The target is a GntR family transcriptional regulator from Bacillota, or possibly one domain of it. The binding site combines its N-terminal residues with a loop and the helices on either side of that loop.

Target sequence: MIQLDFQSRVPIYQQLINSFTKLCVTGMLKPDDQLPSVRSLAVELGINPNTIQKAYQQLESQGTIYSVVGKGSFASAHAARAPELLKRAAEKLRLAAGEAAQIGLPKEEALDAVKSAYEEGIK

The starting design is an 88-residue helical minibinder: SAEELLSEEFINALFNGDPEELKRSAREAIRAAEERGDPSAEEIRRALREFVRALRAYRSGSGTWADANLAFIRLRRAIRRFLRRLRQ

Predicted starting complex, target first:
Amino acid sequence: MIQLDFQSRVPIYQQLINSFTKLCVTGMLKPDDQLPSVRSLAVELGINPNTIQKAYQQLESQGTIYSVVGKGSFASAHAARAPELLKRAAEKLRLAAGEAAQIGLPKEEALDAVKSAYEEGIK
Amino acid sequence: SAEELLSEEFINALFNGDPEELKRSAREAIRAAEERGDPSAEEIRRALREFVRALRAYRSGSGTWADANLAFIRLRRAIRRFLRRLRQ
Repeated sequence: MIQLDFQSRVPIYQQLINSFTKLCVTGMLKPDDQLPSVRSLAVELGINPNTIQKAYQQLESQGTIYSVVGKGSFASAHAARAPELLKRAAEKLRLAAGEAAQIGLPKEEALDAVKSAYEEGIK
Repeated sequence: SAEELLSEEFINALFNGDPEELKRSAREAIRAAEERGDPSAEEIRRALREFVRALRAYRSGSGTWADANLAFIRLRRAIRRFLRRLRQ
């Protein structure tokens, strides 16, 4: 389900984009599944509906969701091509590897850690 | 116990988006609220029933992900409301 942290330094608008993109990419939100309405989600989260509207507009512009007039917003089959989430993940990984290298973690141990993390995440 | 519900581990479980972890957290919060005679027990129990129904409906194809996700948010909010009272 949706993940939000009001204590995070990441703006809520960006957290909404990240959360829905992840749900679509992982298949937890399947193609053509209906998203909550802007109003209903705003009521339940206690946030400004304009923030949710901006997030939905951005998700639509990226091809992660699509809208049907009078019906609402739905997960797109093209969501598996959400390059911004993948770019951020790759950058975080690159930065962590750079820090590990600076303190002397051997390259082979770093590679093994990445392999283990991917195997654990699949399970 | 109330102290376990205020732990970082319990709080983190509320936010990881896992339906099964949230259901477990709800049952623990209900138990703690009942031990204290706190009316939050009924609020959380009602929200838990709504979430379980909505999730089952979605998995069976008779309901929407949107309804299940909204019920998930409402349940988490009910649990957090109880936890805020415990901190005070």

All structures and binding effects here are computed predictions, not measurements. Each round alters the parent, meaning the best design so far, and substituted residues always belong to the binder.

In round 1, Y58 hydrogen-bonds to target D33, A66 makes a backbone hydrogen bond with target Q34, and R77 forms a salt bridge with target E44. Would Y58->Q + A66->P + R77->F strengthen the binder's grip? No, the predicted grip is far weaker, with no reliable placement on the target. Proline lacks a backbone NH and phenylalanine has no charge, so several polar links may fail together.

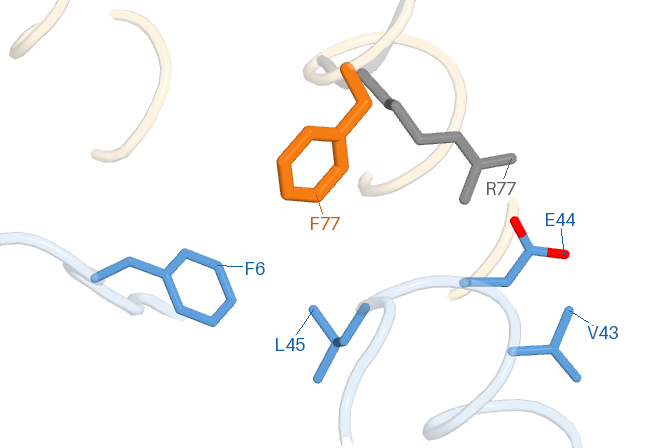
R77->F is laid onto the parent's pose near target V43, E44 and L45, with the old side chain gray, the new one orange and target residues blue. In every panel, a dashed line is a polar contact in that particular model; a bond that most other predictions lack is treated as absent in the text.

Binder L55 grazes target M1, F72 rests against it, and I73 meets target I2, E44 and L45. Does the L55->I + F72->Q + I73->V variant bind more or less avidly than the parent? Much less avidly, by prediction, and its position is uncertain. Polar glutamine and smaller valine probably cover this nonpolar surface poorly.

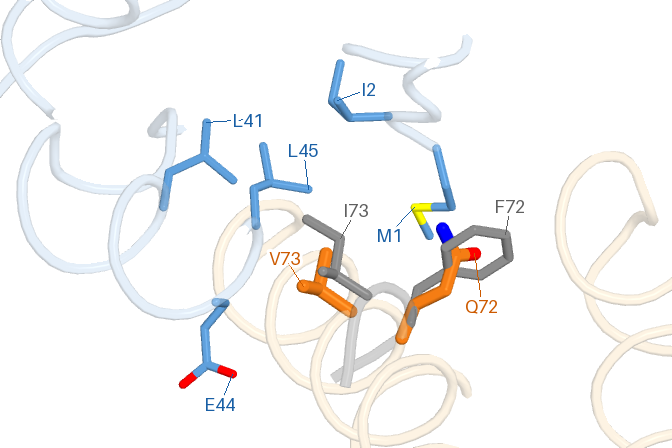
I73->V and F72->Q are shown with target M1, I2, E44 and L45.

Binder W65 lies among target M1, F20, L23, L29, D33 and P36. How would W65->F change the interaction? It is predicted to weaken it. Phenylalanine keeps the other neighbours but loses target F20 and P36, suggesting that a single ring is too small for this pocket.

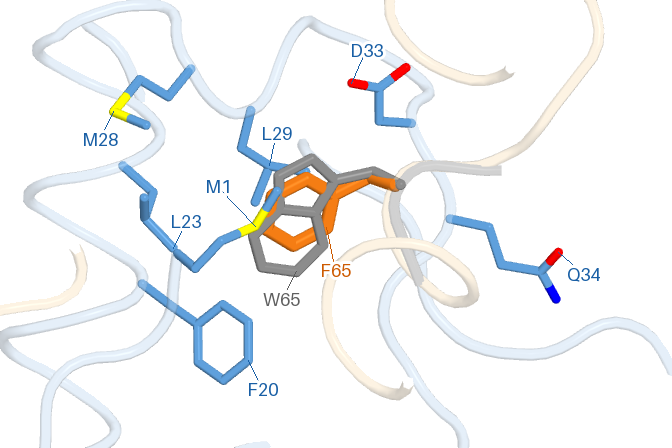
W65->F is shown with target M1, F20, L23, L29 and D33.

Binder F72 covers target M1, while R74 and R77 both pair with target E44. If we introduce F72->Y + R74->K + R77->H, should we expect improvement? No, expect a steep decline, with no dependable bound arrangement. The substitutions look conservative, but histidine is short and mostly neutral, and lysine offers fewer hydrogen bonds than arginine, so the hold on E44 may suffer.

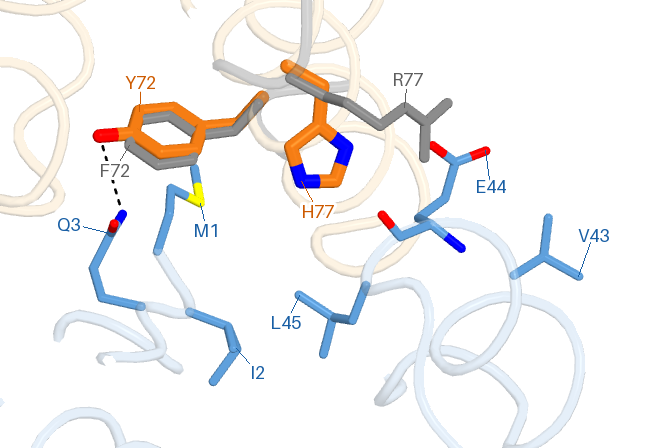
R77->H and F72->Y are shown with target M1, I2, E44 and L45.

Binder A66 sits against target L35 and P36, its backbone bonded to target Q34. Would A66->V tighten the grip? No, predicted binding falls sharply and the binder finds no clear position. Where two backbones approach so closely, there is probably no room for a branched side chain.

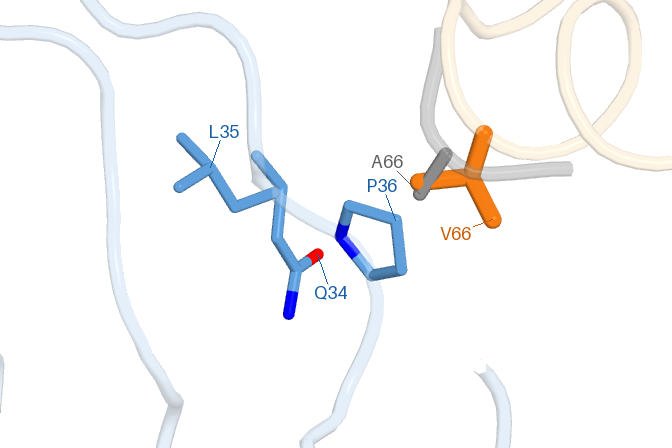
A66->V is shown with target Q34, L35 and P36.

In round 6, N69 touches target M1 and hydrogen-bonds to the backbone of target I2, I73 lies against target I2, E44 and L45, and R74 pairs with that glutamate. Is N69->Y + I73->Y + R74->N a more or less avid binder? Far less avid in the prediction, which settles on no trustworthy complex. Two bulky rings may crowd the interface just as a salt bridge disappears.

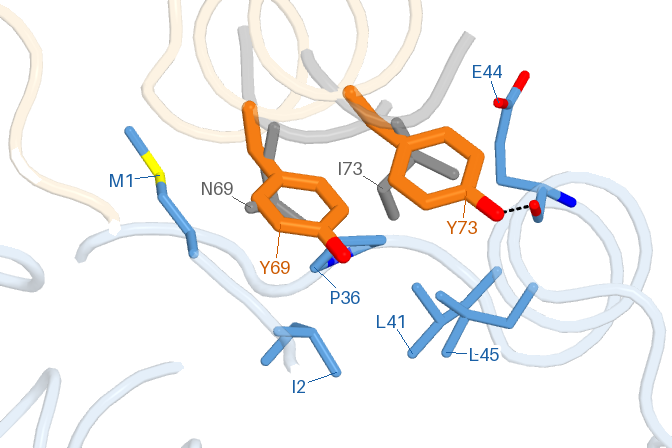
N69->Y and I73->Y are shown with target M1, I2, E44 and L45.

Binder Y58, N69 and R74 make polar links to target D33, I2 and E44, respectively. How would Y58->L + N69->H + R74->E affect binding? It would weaken predicted binding greatly, leaving the placement unresolved. Leucine cannot replace the tyrosine's hydrogen bond, and glutamate likely repels target E44, though neither effect is isolated.

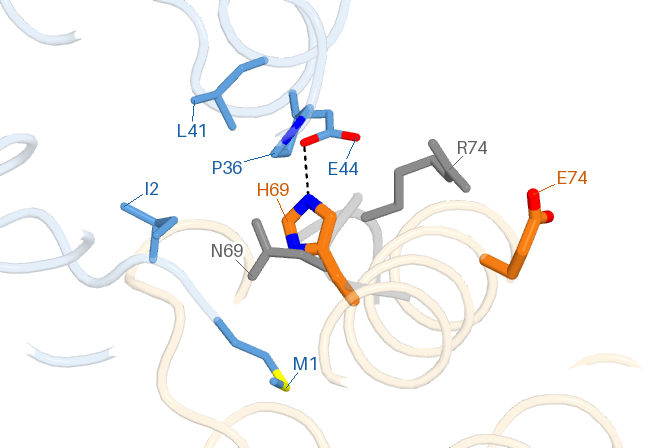
N69->H and R74->E are shown with target M1, I2 and E44.

Binder F15 leans on target L4, N16 brushes target Q3, and F72 contacts target M1. Should we expect F15->Y + N16->K + F72->L to improve the binder? No, expect a decline. K16 gains a backbone hydrogen bond with Q3 and L72 still reaches M1, but Y15 only skims the target, and binder G17 and W65 lose their contacts with M1. A looser hold on the target's N-terminus may outweigh the gains.

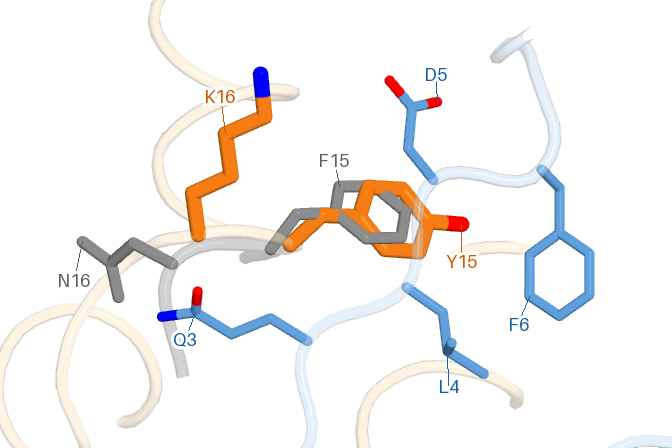
F15->Y and N16->K are shown with target Q3, L4 and F6.

Binder N69 lies against target M1 and I2, hydrogen-bonding to the latter's backbone. Would N69->M strengthen the grip? Yes, it strengthens predicted binding, and this variant becomes the parent. Methionine gives up the hydrogen bond but keeps both neighbours, whose nonpolar side chains likely suit it better. The binder also shifts: G17 loses its bond to target M1, while R76 now bonds to the backbone of target I2 and touches target Q3.

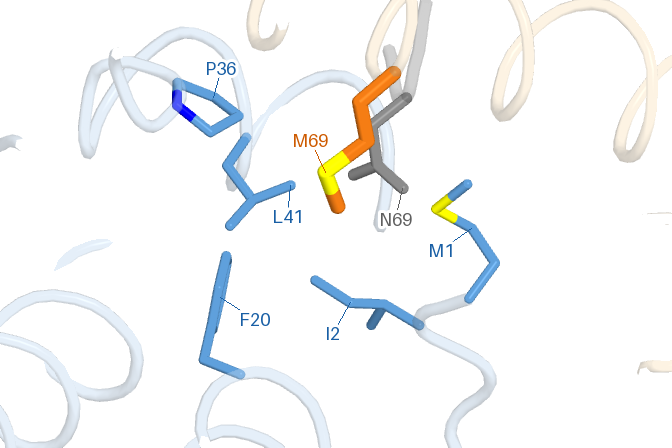
N69->M is shown with target M1, I2 and P36.

In round 10, A66 has its backbone bond to target Q34, R76 holds target I2 and Q3, and R77 pairs with target E44. Does A66->P + R76->G + R77->K bind more or less avidly? Much less avidly, as modelled. K77 preserves the salt bridge, but P66 loses the backbone hydrogen bond and G76 has no lasting contact with the target. Those two losses are the likelier causes.

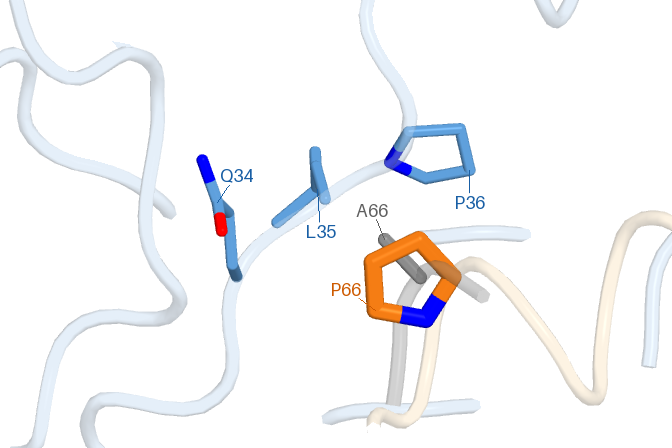
A66->P is shown with target Q34, L35 and P36.

In this parent, F15 touches target M1 and M28, T64 grazes target Q34, and I73 meets target E44 and L45. How would F15->L + T64->S + I73->L change the interaction? It is predicted to strengthen it, and all three substitutions carry forward. L15 now lies against target Q3, S64 and L73 keep the old neighbours, and binder A66 settles against Q34. Other contacts are lost, so the source of the gain is unclear.

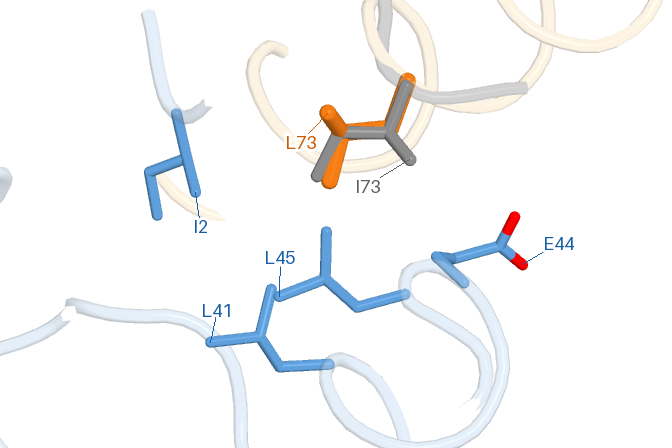
I73->L is shown with target I2, L41, E44 and L45.

Binder M69 contacts target M1, I2 and P36, R74 pairs with target E44, and R76 hydrogen-bonds to target I2 and Q3. With M69->Q + R74->L + R76->E, should we expect improvement? No, expect a large decline, with no credible docking. The variant puts a polar group in a nonpolar patch and removes two arginines, and any of these could contribute.

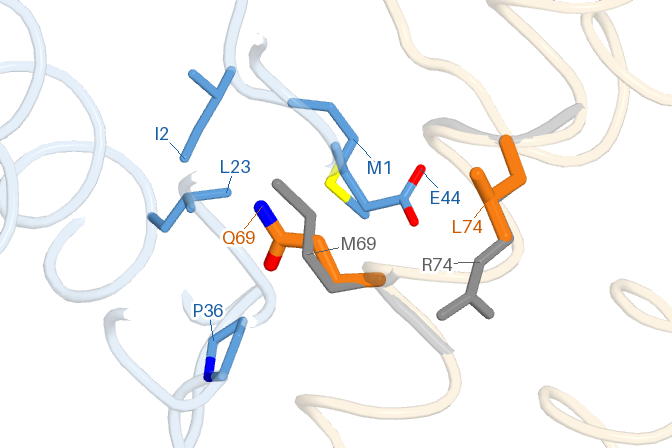
M69->Q and R74->L are laid onto the parent's pose near target M1, I2, P36 and E44.

In round 13, M69 covers target M1, I2 and P36, L70 meets target P36, S40 and E44, and L73 touches target E44 and L45. Would M69->I + L70->I + L73->I firm up the grip? Yes, predicted binding strengthens, making this the new parent. Those contacts persist, I70 adds target L41, and binder R76 gains a hydrogen bond to the backbone of target M1. Isoleucine's compact, branched shape may seat the helix more snugly, though the three substitutions share the credit here.

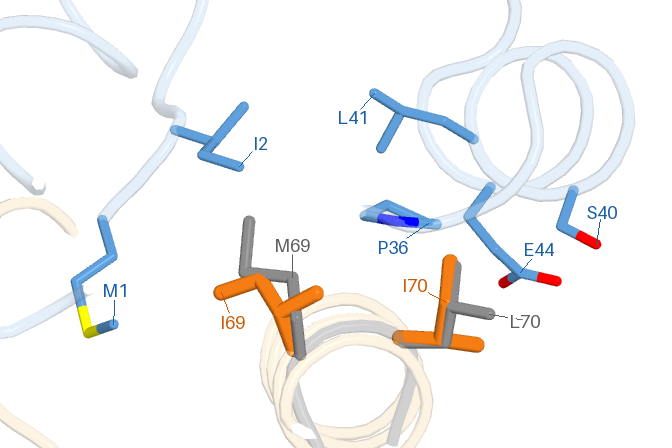
L70->I and M69->I are shown with target M1, I2, P36, S40, L41 and E44.

Binder K23 has no persistent target contact, I69 touches target M1, I2 and P36, and I70 spans target P36, S40, L41 and E44. Is K23->M + I69->M + I70->L more or less avid than the parent? Less avid, according to the prediction. Each position keeps its contacts, but binder R76 loses its bond to target M1 and A66 eases away from target Q34. A subtle change in seating may be responsible.

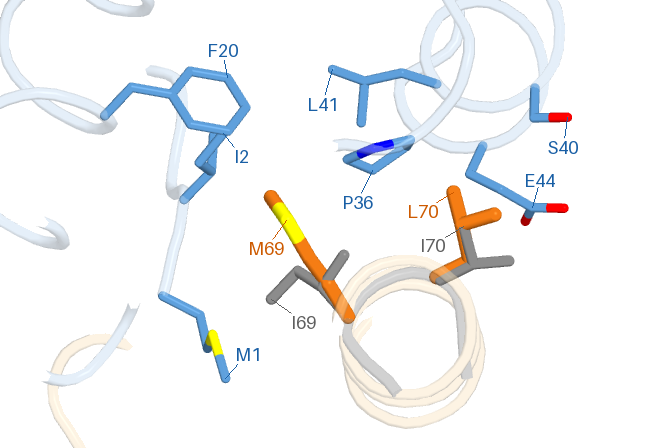
I70->L and I69->M are shown with target M1, I2, P36, S40, L41 and E44.

Binder W65 now fills its pocket and hydrogen-bonds to the backbone of target M28, I70 lies along target P36, S40, L41 and E44, and R76 bonds to the backbones of target M1 and I2. How would W65->F + I70->L + R76->N change the interaction? It would weaken it greatly, the prediction says. L70 keeps its neighbours, but F65 loses target F20, P36 and the M28 bond, and N76 bonds only to target Q3. The two shortened side chains are the likely causes.

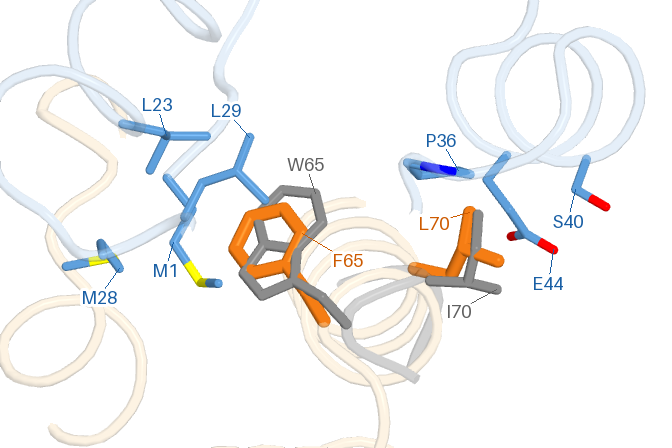
W65->F and I70->L are shown with target L23, M28, L29, P36, S40 and E44.

Binder W65 touches target F20, L23, L29, D33 and P36, besides bonding to target M28. Should we expect W65->F alone to improve this parent? No, expect a steep decline, larger than in round 3. Phenylalanine again misses F20 and P36 and has no ring NH to donate, and binder A66 loses its backbone bond to target Q34. New contacts with target M1 do not compensate, which suggests that tryptophan also positions the neighbouring backbone.

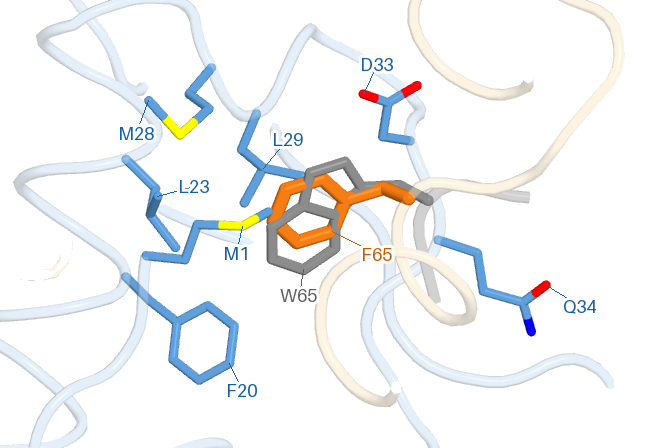
W65->F is shown with target F20, L23, M28, L29, D33 and Q34.

In round 17, L15 rests against target Q3, S64 brushes target Q34, and R76 bonds to the backbones of target M1 and I2. Would L15->V + S64->A + R76->E strengthen the grip? No, the computed grip is much weaker. V15 adds a backbone hydrogen bond with Q3 and A64 changes little, but E76 only grazes Q3. Glutamate cannot donate hydrogen bonds to backbone carbonyls as arginine can, which probably explains much of the drop.

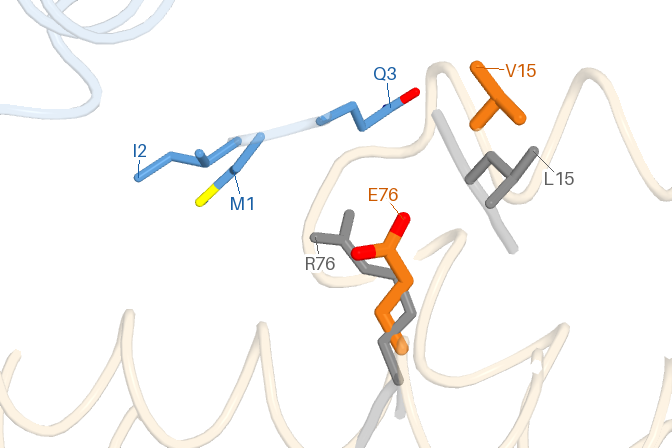
R76->E and L15->V are shown with target M1, I2 and Q3.

Binder I69 sits against target M1, I2 and P36. Does the I69->M variant bind more or less avidly? Less avidly, by prediction. Methionine touches the same residues, yet binder R76 loses its bond to the M1 backbone, as in round 14. Methionine outdid asparagine here, but the less flexible isoleucine seems better at holding the target's N-terminus within the arginine's reach.

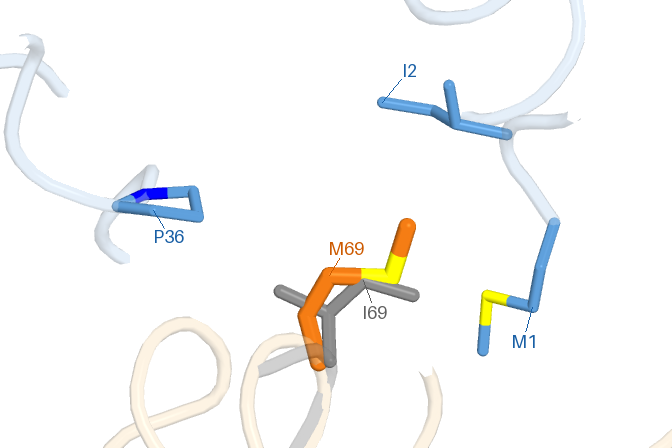
I69->M is shown with target M1, I2 and P36.

Binder R76 hydrogen-bonds to the backbones of target M1 and I2 and lies against target Q3. How would R76->N change the interaction? It is predicted to weaken it greatly. N76 keeps no stable contact and the binder shifts. Asparagine can donate hydrogen bonds but is probably too short, in keeping with the declines when glycine or glutamate stood here alongside other substitutions.

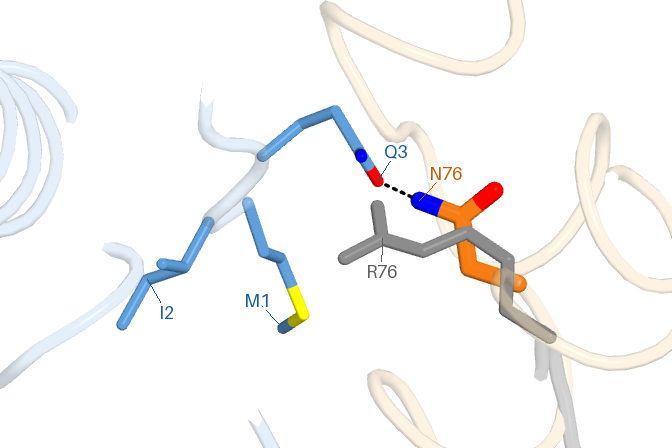
R76->N is shown with target M1, I2 and Q3.

The best design overall comes from round 13. It differs from the start by F15->L + T64->S + N69->I + L70->I, and is predicted to bind far better, with a confidently modelled interface.

Final sequence: SAEELLSEEFINALLNGDPEELKRSAREAIRAAEERGDPSAEEIRRALREFVRALRAYRSGSGSWADAIIAFIRLRRAIRRFLRRLRQ

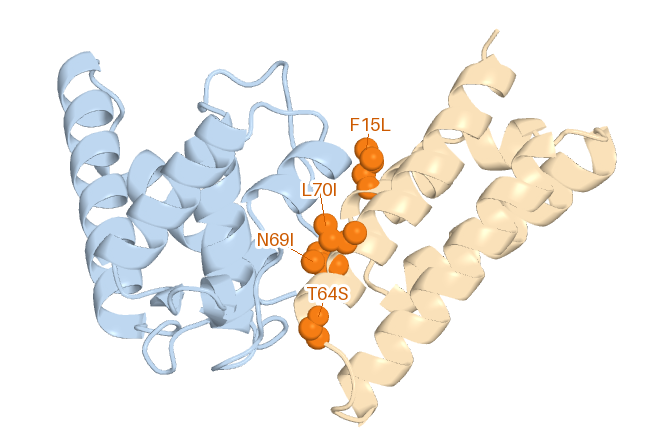
The final complex has the target in pale blue and the binder in pale orange, with side chains that differ from the start as orange spheres.

The predictions favor a binder that lays one helix across this site, with a nonpolar middle and polar links around it. Binder position 65 needs tryptophan to reach target F20, L23, L29 and P36 and bond to the M28 backbone. Position 66 is best left as alanine, letting its backbone meet target Q34. Position 69 prefers isoleucine against target M1, I2 and P36, and position 76 needs arginine's long reach to the target's N-terminal backbone.

Support for the other positions comes only from combined substitutions. It favors isoleucine at binder positions 70 and 73 along the target helix bearing L41 and L45, F72 against target M1, Y58 bonded to target D33, and R74 and R77 paired with target E44. The predictions argue against a smaller ring at 65, valine or proline at 66, polar or aromatic side chains at 69, short or acidic ones at 76, and the loss of positive charge facing target E44.